# Side-chain swaps in a nanobody modelled against an excisionase

The target is an excisionase from Alphaproteobacteria, possibly a single domain of the protein. The site combines a loop with a neighbouring helical surface. Everything said here about structures and binding comes from computational prediction, not measurement.

Target sequence: MPSRLIDIRDLSEQLKVPEKTIRNKLSDGKWPLHPIRIGRCLRWRQSDVDAYIEDLVETSRRLAAGIDEAFR

Starting nanobody: QVQLQESGGGLVQPGGSLRLSCAASGRTSVNLAMGWFRQAPGKGREFVASINWSGDDTDYTDSVKGRFTISRDNAKNTMYLQMNNLKPEDTATYYCARSVLAFPSRNPLLYAHWGQGTQVTVSS

Backbone model:
Amino acid sequence: MPSRLIDIRDLSEQLKVPEKTIRNKLSDGKWPLHPIRIGRCLRWRQSDVDAYIEDLVETSRRLAAGIDEAFR
Amino acid sequence: QVQLQESGGGLVQPGGSLRLSCAASGRTSVNLAMGWFRQAPGKGREFVASINWSGDDTDYTDSVKGRFTISRDNAKNTMYLQMNNLKPEDTATYYCARSVLAFPSRNPLLYAHWGQGTQVTVSS
């Protein structure tokens, strides 16, 4: 299936996480989704983001704190 | 999505060693912690060890510290558990799992993906 690439703005909007937080976590090696680096541009496959969101939803159903821990 | 496959289990004498492997396939472009859990018959899954993506943050349950070493080879999408000085109490089915966290966690409910397990039996 074709997979769309999204940028950090799209990722921030979809996850409701500020771009600065994403960049800080990437710098610390703690952001859960590896970007595709195209020059100085950071990209993510939409399908990888969707799969990760489903994992977070499943974890949250089992534990109230699961989503909070993923972004700590 | 992601598939995890354990290997390397078997039958070993007390004091012996085994190296478990966990190969990840599918969606592996993530920076998430992985861990080993074990389950003896009639018991719940017990945390054994966990490791972050870079390998510099590890956690071990007390009963295996100094005997077990967790590691990973990210080029091969494979995590390992080197088990030395094995004891009969280490007998269990060992499972690898991938967390939704970027750092180690002992709580099995924070692991979204699991392998099918590999049996380790330490004969007395």
């Amino acid at each position: 299936m074709p997979s769309r690439l999204i940028d950090i703005r799209d990722l921030s909007e979809q996850l409701k996480v500020p771009e600065k937080t994403i960049r800080n976590k990437l710098s610390d090696g703690k952001w859960p989704l590896h970007p595709i680096r195209i020059g100085r541009c950071l990209r993510w496959r939409q399908s990888d983001v969707d799969a990760y969101i489903e994992d977070l939803v499943e974890t949250s159903r089992r534990l109230a704190a699961g989503i909070d821990e993923a972004f700590r | 999505q992601v598939q995890l496959q354990e290997s390397g289990g078997g039958l070993v004498q007390p004091g012996g060693s085994l190296r478990l492997s966990c190969a990840a396939s599918g969606r592996t472009s993530v920076n998430l912690a992985m861990g080993w859990f074990r389950q003896a018959p009639g018991k719940g899954r017990e945390f054994v060890a966990s490791i972050n993506w870079s390998g510099d943050d590890t956690d071990y349950t007390d009963s295996v510290k100094g005997r077990f070493t967790i590691s990973r080879d990210n080029a091969k999408n494979t995590m390992y558990l080197q088990m030395n000085n094995l004891k009969p109490e280490d007998t269990a089915t060992y499972y690898c799992a991938r967390s939704v966290l970027a750092f180690p966690s002992r709580n099995p409910l924070l692991y979204a993906h699991w392998g099918q397990g590999t049996q380790v039996t330490v004969s007395s």

Residues are numbered sequentially along each chain, without an antibody numbering scheme. The binder's CDR1 and CDR2 meet the target loop around Pro32 and His34, while CDR3 lies mainly along the helix from Tyr52 to Leu63. Each trial modifies the working design, the best found up to that point.

## Arg98Glu/Leu101Ile/Leu109Met

With Arg98Glu/Leu101Ile/Leu109Met in place, predicted binding is much weaker than for the starting design. In the original CDR3, Arg98 grazes target Asp55, Leu101 has no steady partner, and Leu109 rests on target Leu63 while hydrogen-bonding through its backbone to Arg62. The variant has no reliable pose. A glutamate near Asp55 could be repelled, but the swaps cannot be separated.

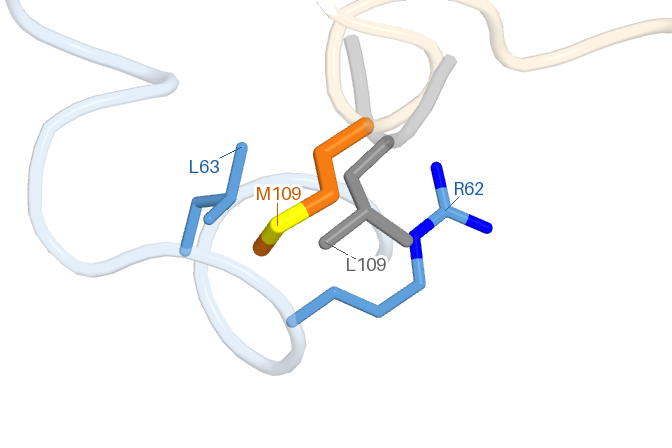
Leu109Met near target Arg62 and Leu63, with the variant laid onto the earlier pose (old side chain gray, new one orange, target residues blue). Throughout, dashed lines are the polar contacts of just the one model drawn; only those that persist from model to model count as bonds in the text.

## Leu110Met

Leu110Met is predicted to underperform the working design. The leucine lies against target Leu63, whereas the methionine variant cannot be placed with confidence. A more flexible chain may suit this hydrophobic contact less well.

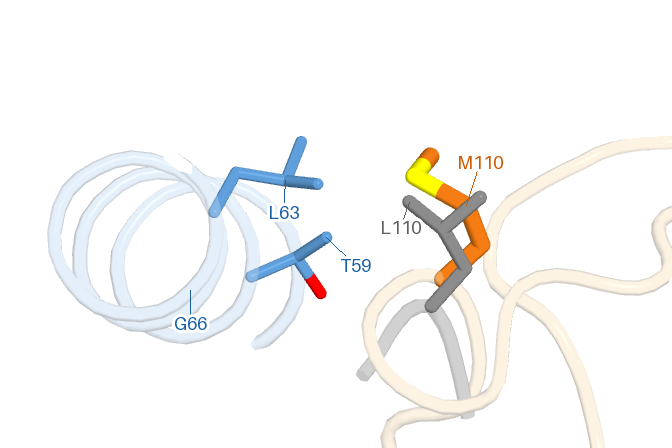
Leu110Met with target Thr59, Leu63 and Gly66.

## Asn31Phe/Arg98Lys/Leu101Phe

For Asn31Phe/Arg98Lys/Leu101Phe, the model expects binding to fall. Binder Asn31 hydrogen-bonds to the backbone of target Trp31, pairs backbones with Pro32 and leans on His34. Phenylalanine offers no polar side-chain group, a possible cost, although the pose is uncertain and two other residues change.

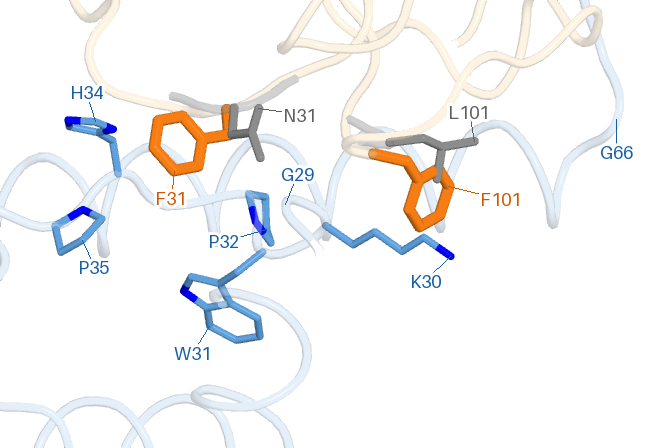
Asn31Phe and Leu101Phe with the target loop, including Trp31, Pro32 and His34.

## Arg98Lys

With Arg98Lys alone, modelled binding is weaker than for the working design, and no dependable pose emerges. Lysine keeps the positive charge, so charge alone appears insufficient. The arginine's marginal contact with target Asp55 does not explain the loss.

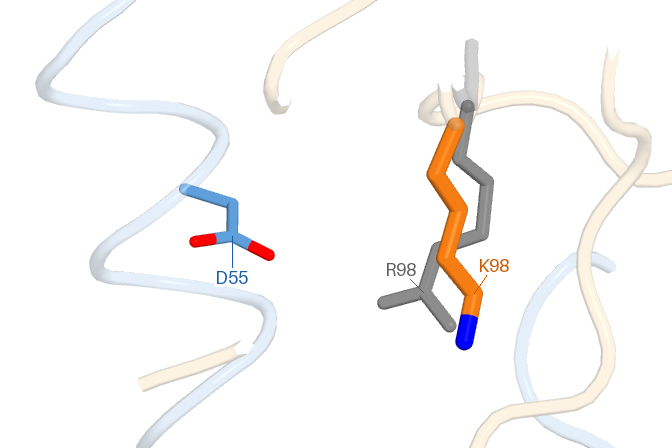
Arg98Lys beside target Asp55.

## Leu101Asn

Leu101Asn falls far behind the working design in prediction and leaves the pose unresolved. Because Leu101 has no persistent target contact, the interface offers no explanation. Its hydrophobic side chain may help to shape CDR3.

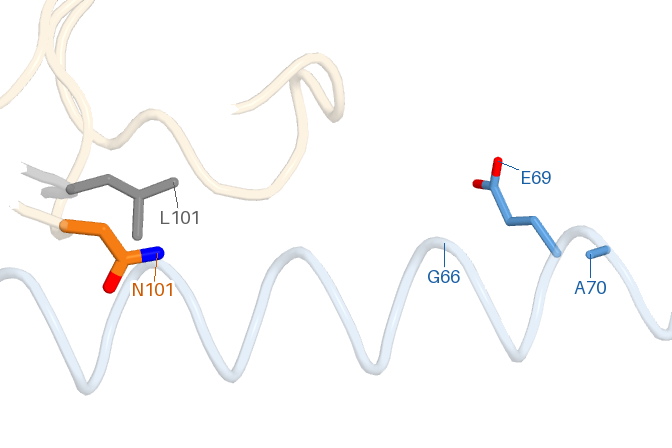
Leu101Asn with target Gly66, Glu69 and Ala70.

## Leu101Gly/Asn107Tyr/Leu109Ile

For Leu101Gly/Asn107Tyr/Leu109Ile, the model expects a large fall in binding. Asn107 only brushes target Leu63, while Leu109 engages both Leu63 and Arg62. No credible pose shows what replaces these contacts. Glycine could loosen the loop, but no single swap can be blamed, and the starting design is retained.

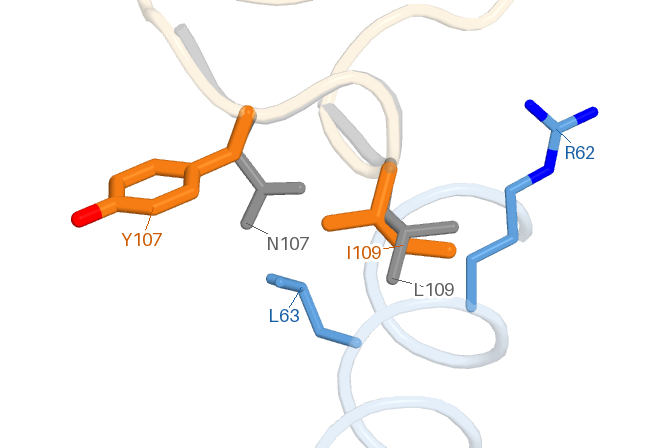
Leu109Ile and Asn107Tyr near target Arg62 and Leu63.

## Phe103Glu

With Phe103Glu in place, predicted binding is stronger, and the variant becomes the working design. The phenylalanine has no stable partner, whereas the glutamate lies against target Lys30 and forms a salt bridge with it. This charge pairing probably outweighs the loss of the backbone hydrogen bond from binder Leu109 to target Arg62.

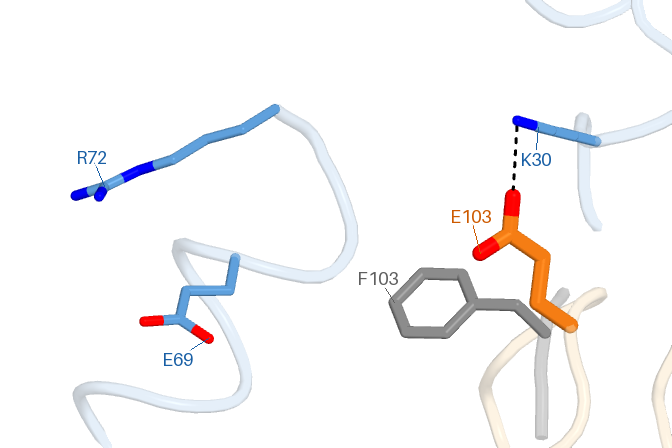
Phe103Glu with target Lys30, Glu69 and Arg72.

## Ser105Thr/Leu110Tyr/Ala112Pro

Ser105Thr/Leu110Tyr/Ala112Pro is predicted to outperform the working design, and all three swaps are carried forward. Leu110 by now only skims target Thr59 and Leu63, while the tyrosine settles against Leu63. Proline keeps the alanine's contact with target Asp55, and neither residue at binder position 105 has a steady partner. A broader packing surface and a stiffer loop are both plausible contributions, but neither is isolated.

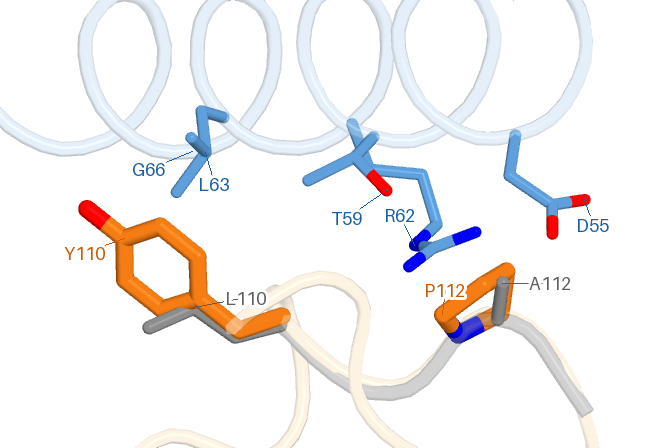
Ala112Pro and Leu110Tyr along the target helix, including Asp55, Thr59 and Leu63.

## Leu109Trp

For Leu109Trp, the model expects binding to fall. Tryptophan touches target Arg62 and Leu63 as leucine does, but lacks the backbone hydrogen bond to Arg62, which the working design has regained. The backbone bond between binder Val30 and target His34 also disappears, suggesting that the bulky ring shifts the binder.

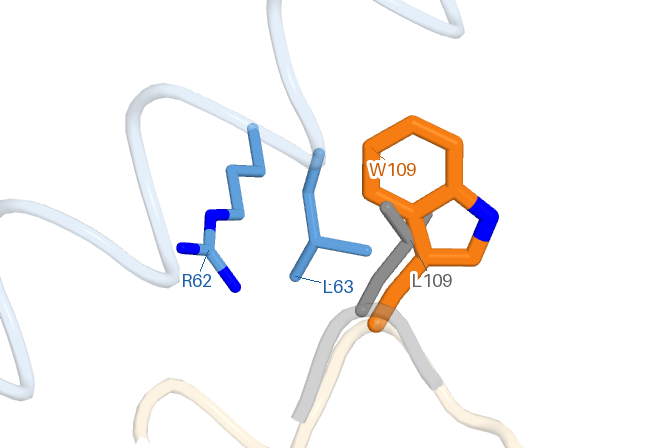
Leu109Trp against target Arg62 and Leu63.

## Val30Ile/Asn31Met/Trp53Phe

With Val30Ile/Asn31Met/Trp53Phe in place, computed binding is much weaker than for the working design. Ile30 exchanges the backbone bond to target His34 for packing on Leu33 and Tyr52. Met31 keeps backbone pairing with target Pro32 but loses the asparagine's bonds to the Gly29 and Trp31 backbones, and Phe53 gives up the tryptophan's contact with His34.

Binder Ser29 gains a hydrogen bond to target Asp48, and Arg98 a salt bridge with Asp55. These apparently cannot offset the looser hold on the loop.

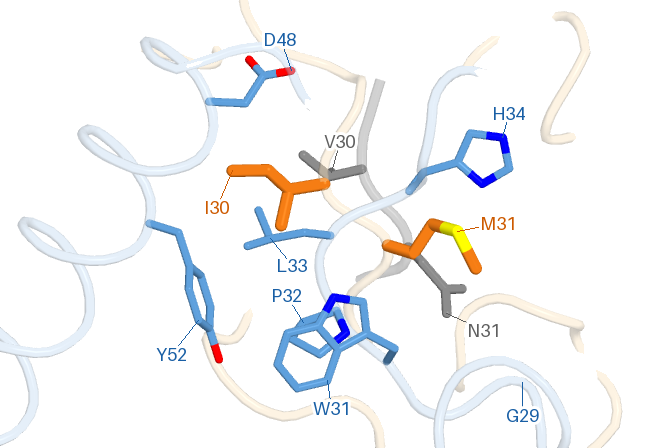
Asn31Met and Val30Ile with target residues including Gly29, Trp31, Leu33, His34 and Tyr52.

## Val30Leu

Val30Leu is predicted to underperform the working design by a wide margin. Leucine packs against target Leu33 and Asp48, but the backbone bond to His34 goes, as does the bond from binder Asn31 to target Gly29. Binder Arg45, Pro108 and Trp114 pick up contacts with target Phe71. The larger side chain seems to push CDR1 out of its hydrogen-bonding position.

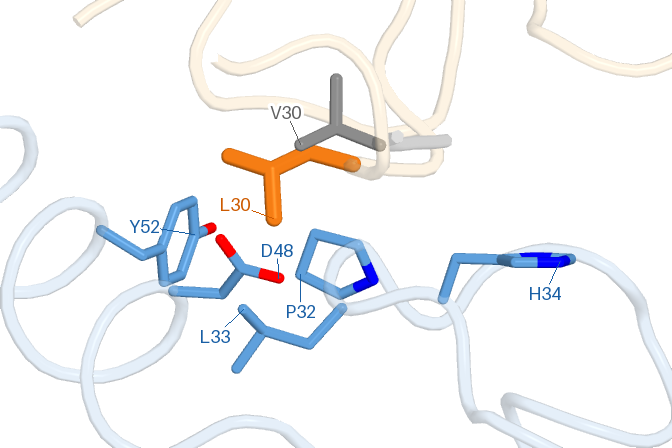
Val30Leu with target Pro32, Leu33, His34, Asp48 and Tyr52.

## Val100Pro

For Val100Pro, the model expects binding to drop sharply and finds no trustworthy pose. The valine hydrogen-bonds through its backbone to target Tyr52 and nestles against Asp55, Leu56 and Thr59. Proline lacks an amide hydrogen and restricts the backbone, so it could disrupt both roles.

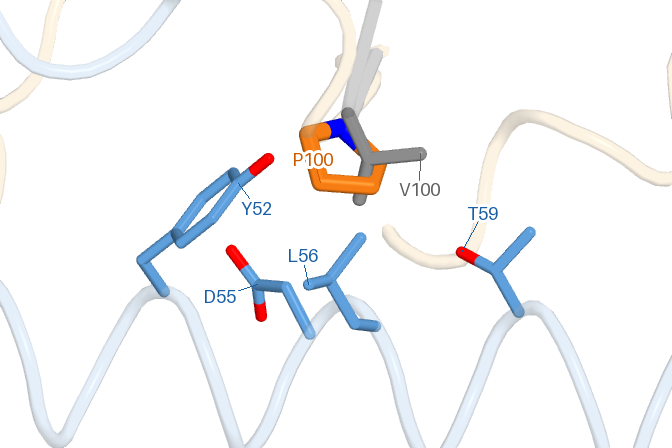
Val100Pro with target Tyr52, Asp55, Leu56 and Thr59.

## Val30Gly

With Val30Gly in place, predicted binding is about the same, and the working design keeps its valine. Glycine preserves the backbone bond to target His34. Binder Ser29 gains a bond to target Asp48, while binder Leu32 loses contact with target Tyr52. Taken with the larger replacements, this suggests that backbone placement matters more here than side-chain packing.

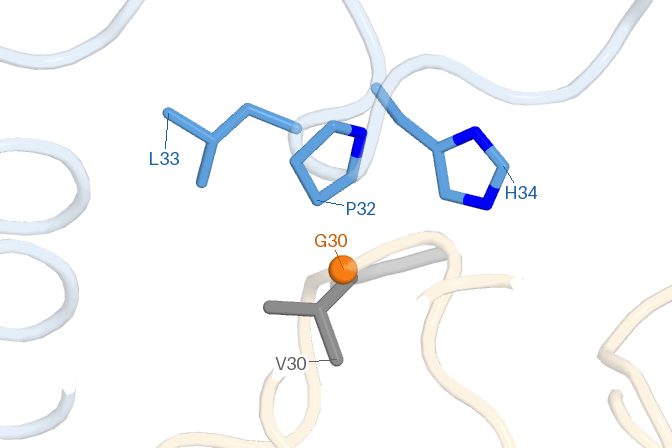
Val30Gly beside target Pro32, Leu33 and His34.

## Ser29Tyr/Val100Pro/Leu109Gly

Ser29Tyr/Val100Pro/Leu109Gly trails the working design badly in prediction, with no convincing pose. Binder Ser29 has only a glancing contact with target His34, but Val100 and Leu109 both grip the helix. Val100Pro causes a large predicted loss by itself, so little can be inferred about the other swaps.

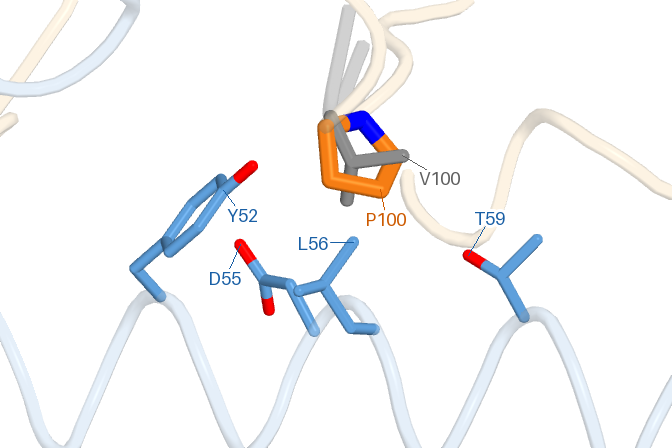
Val100Pro, within the triple variant, near target Tyr52, Asp55, Leu56 and Thr59.

## Ala102Val

For Ala102Val, the model expects binding to rise, and the swap joins the working design. Alanine touches target Lys30, while valine reaches both Lys30 and Pro32. Its additional methyl groups probably fill space against the lysine's aliphatic stem and the proline ring.

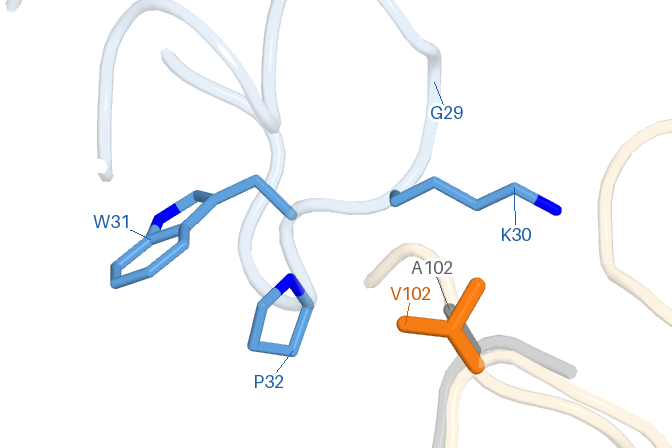
Ala102Val with target Gly29, Lys30, Trp31 and Pro32.

## Asn31Gln/Leu109Phe/Tyr110Trp

With Asn31Gln/Leu109Phe/Tyr110Trp in place, modelled binding is much weaker than for the working design. The longer glutamine hydrogen-bonds to target His34 instead of the Gly29 and Trp31 backbones, and binder Val30 and Trp53 lose their His34 contacts. Phe109 stays on target Leu63, but Trp110 retains only Thr59 from the tyrosine's contacts with Thr59 and Leu63. Either end of the interface could account for the decline.

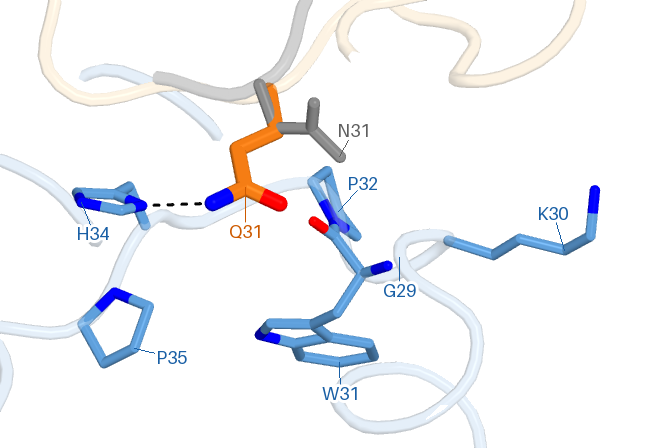
Asn31Gln with the target loop, including Gly29, Trp31, Pro32 and His34.

## Asn31Tyr

Asn31Tyr is predicted to underperform the working design. Tyrosine keeps backbone pairing with target Pro32 and hydrogen-bonds to His34, but forfeits the bonds to Gly29 and Trp31. Binder Val30 loses its bond to His34, although Arg27 gains one to the backbone of target Ser47. Asparagine's short amide appears to fit this loop better than the larger side chains tried.

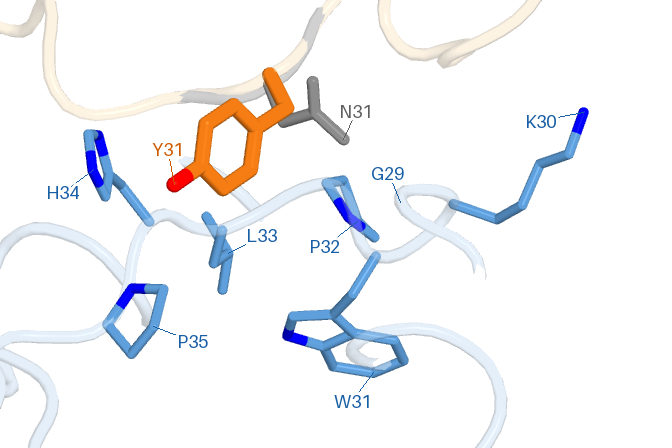
Asn31Tyr with the target loop from Gly29 to Pro35.

## What the predictions favor at this site

The best design overall carries Ala102Val/Phe103Glu/Ser105Thr/Leu110Tyr/Ala112Pro. Its predicted binding is far stronger than that of the starting nanobody, and its interface is modelled with confidence.

Final nanobody: QVQLQESGGGLVQPGGSLRLSCAASGRTSVNLAMGWFRQAPGKGREFVASINWSGDDTDYTDSVKGRFTISRDNAKNTMYLQMNNLKPEDTATYYCARSVLVEPTRNPLYYPHWGQGTQVTVSS

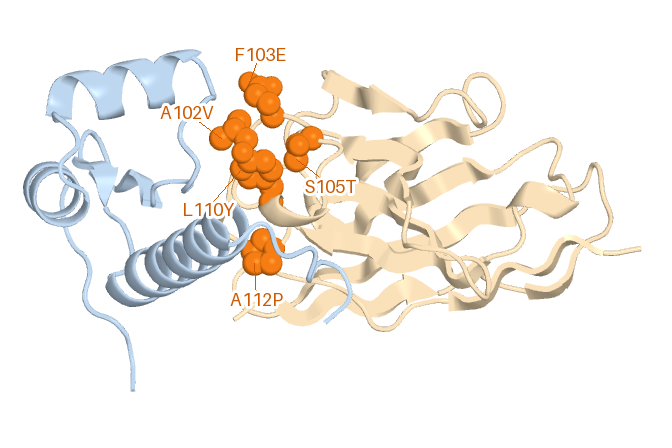
The final complex, with the target pale blue, the binder pale orange and the side chains that differ from the start as orange spheres.

At the target loop, the predictions favor precise hydrogen bonding: asparagine at binder position 31 for the Gly29, Trp31 and Pro32 backbones, and valine or glycine at position 30 to preserve the bond to His34. A small branched side chain at binder position 102 suits target Lys30 and Pro32, and glutamate at 103 complements the lysine's charge. Binder Trp53 on target His34 and Leu32 on target Pro32 and Tyr52 add packing, though neither is tested alone.

On the helical surface, the models favor binder Val100 against target Tyr52, Asp55, Leu56 and Thr59, and Leu109 against Leu63. Binder Tyr110 on target Thr59 and Leu63, and Pro112 on Asp55, are supported only as part of a set. Binder Arg27 pairs with target Asp48 and His113 with Asp55, but neither is varied.

The predictions argue against side chains larger than those present at binder positions 30, 31 and 109, proline at 100 and methionine at 110. They also favor retaining Arg98 and Leu101, despite how little these residues touch the target.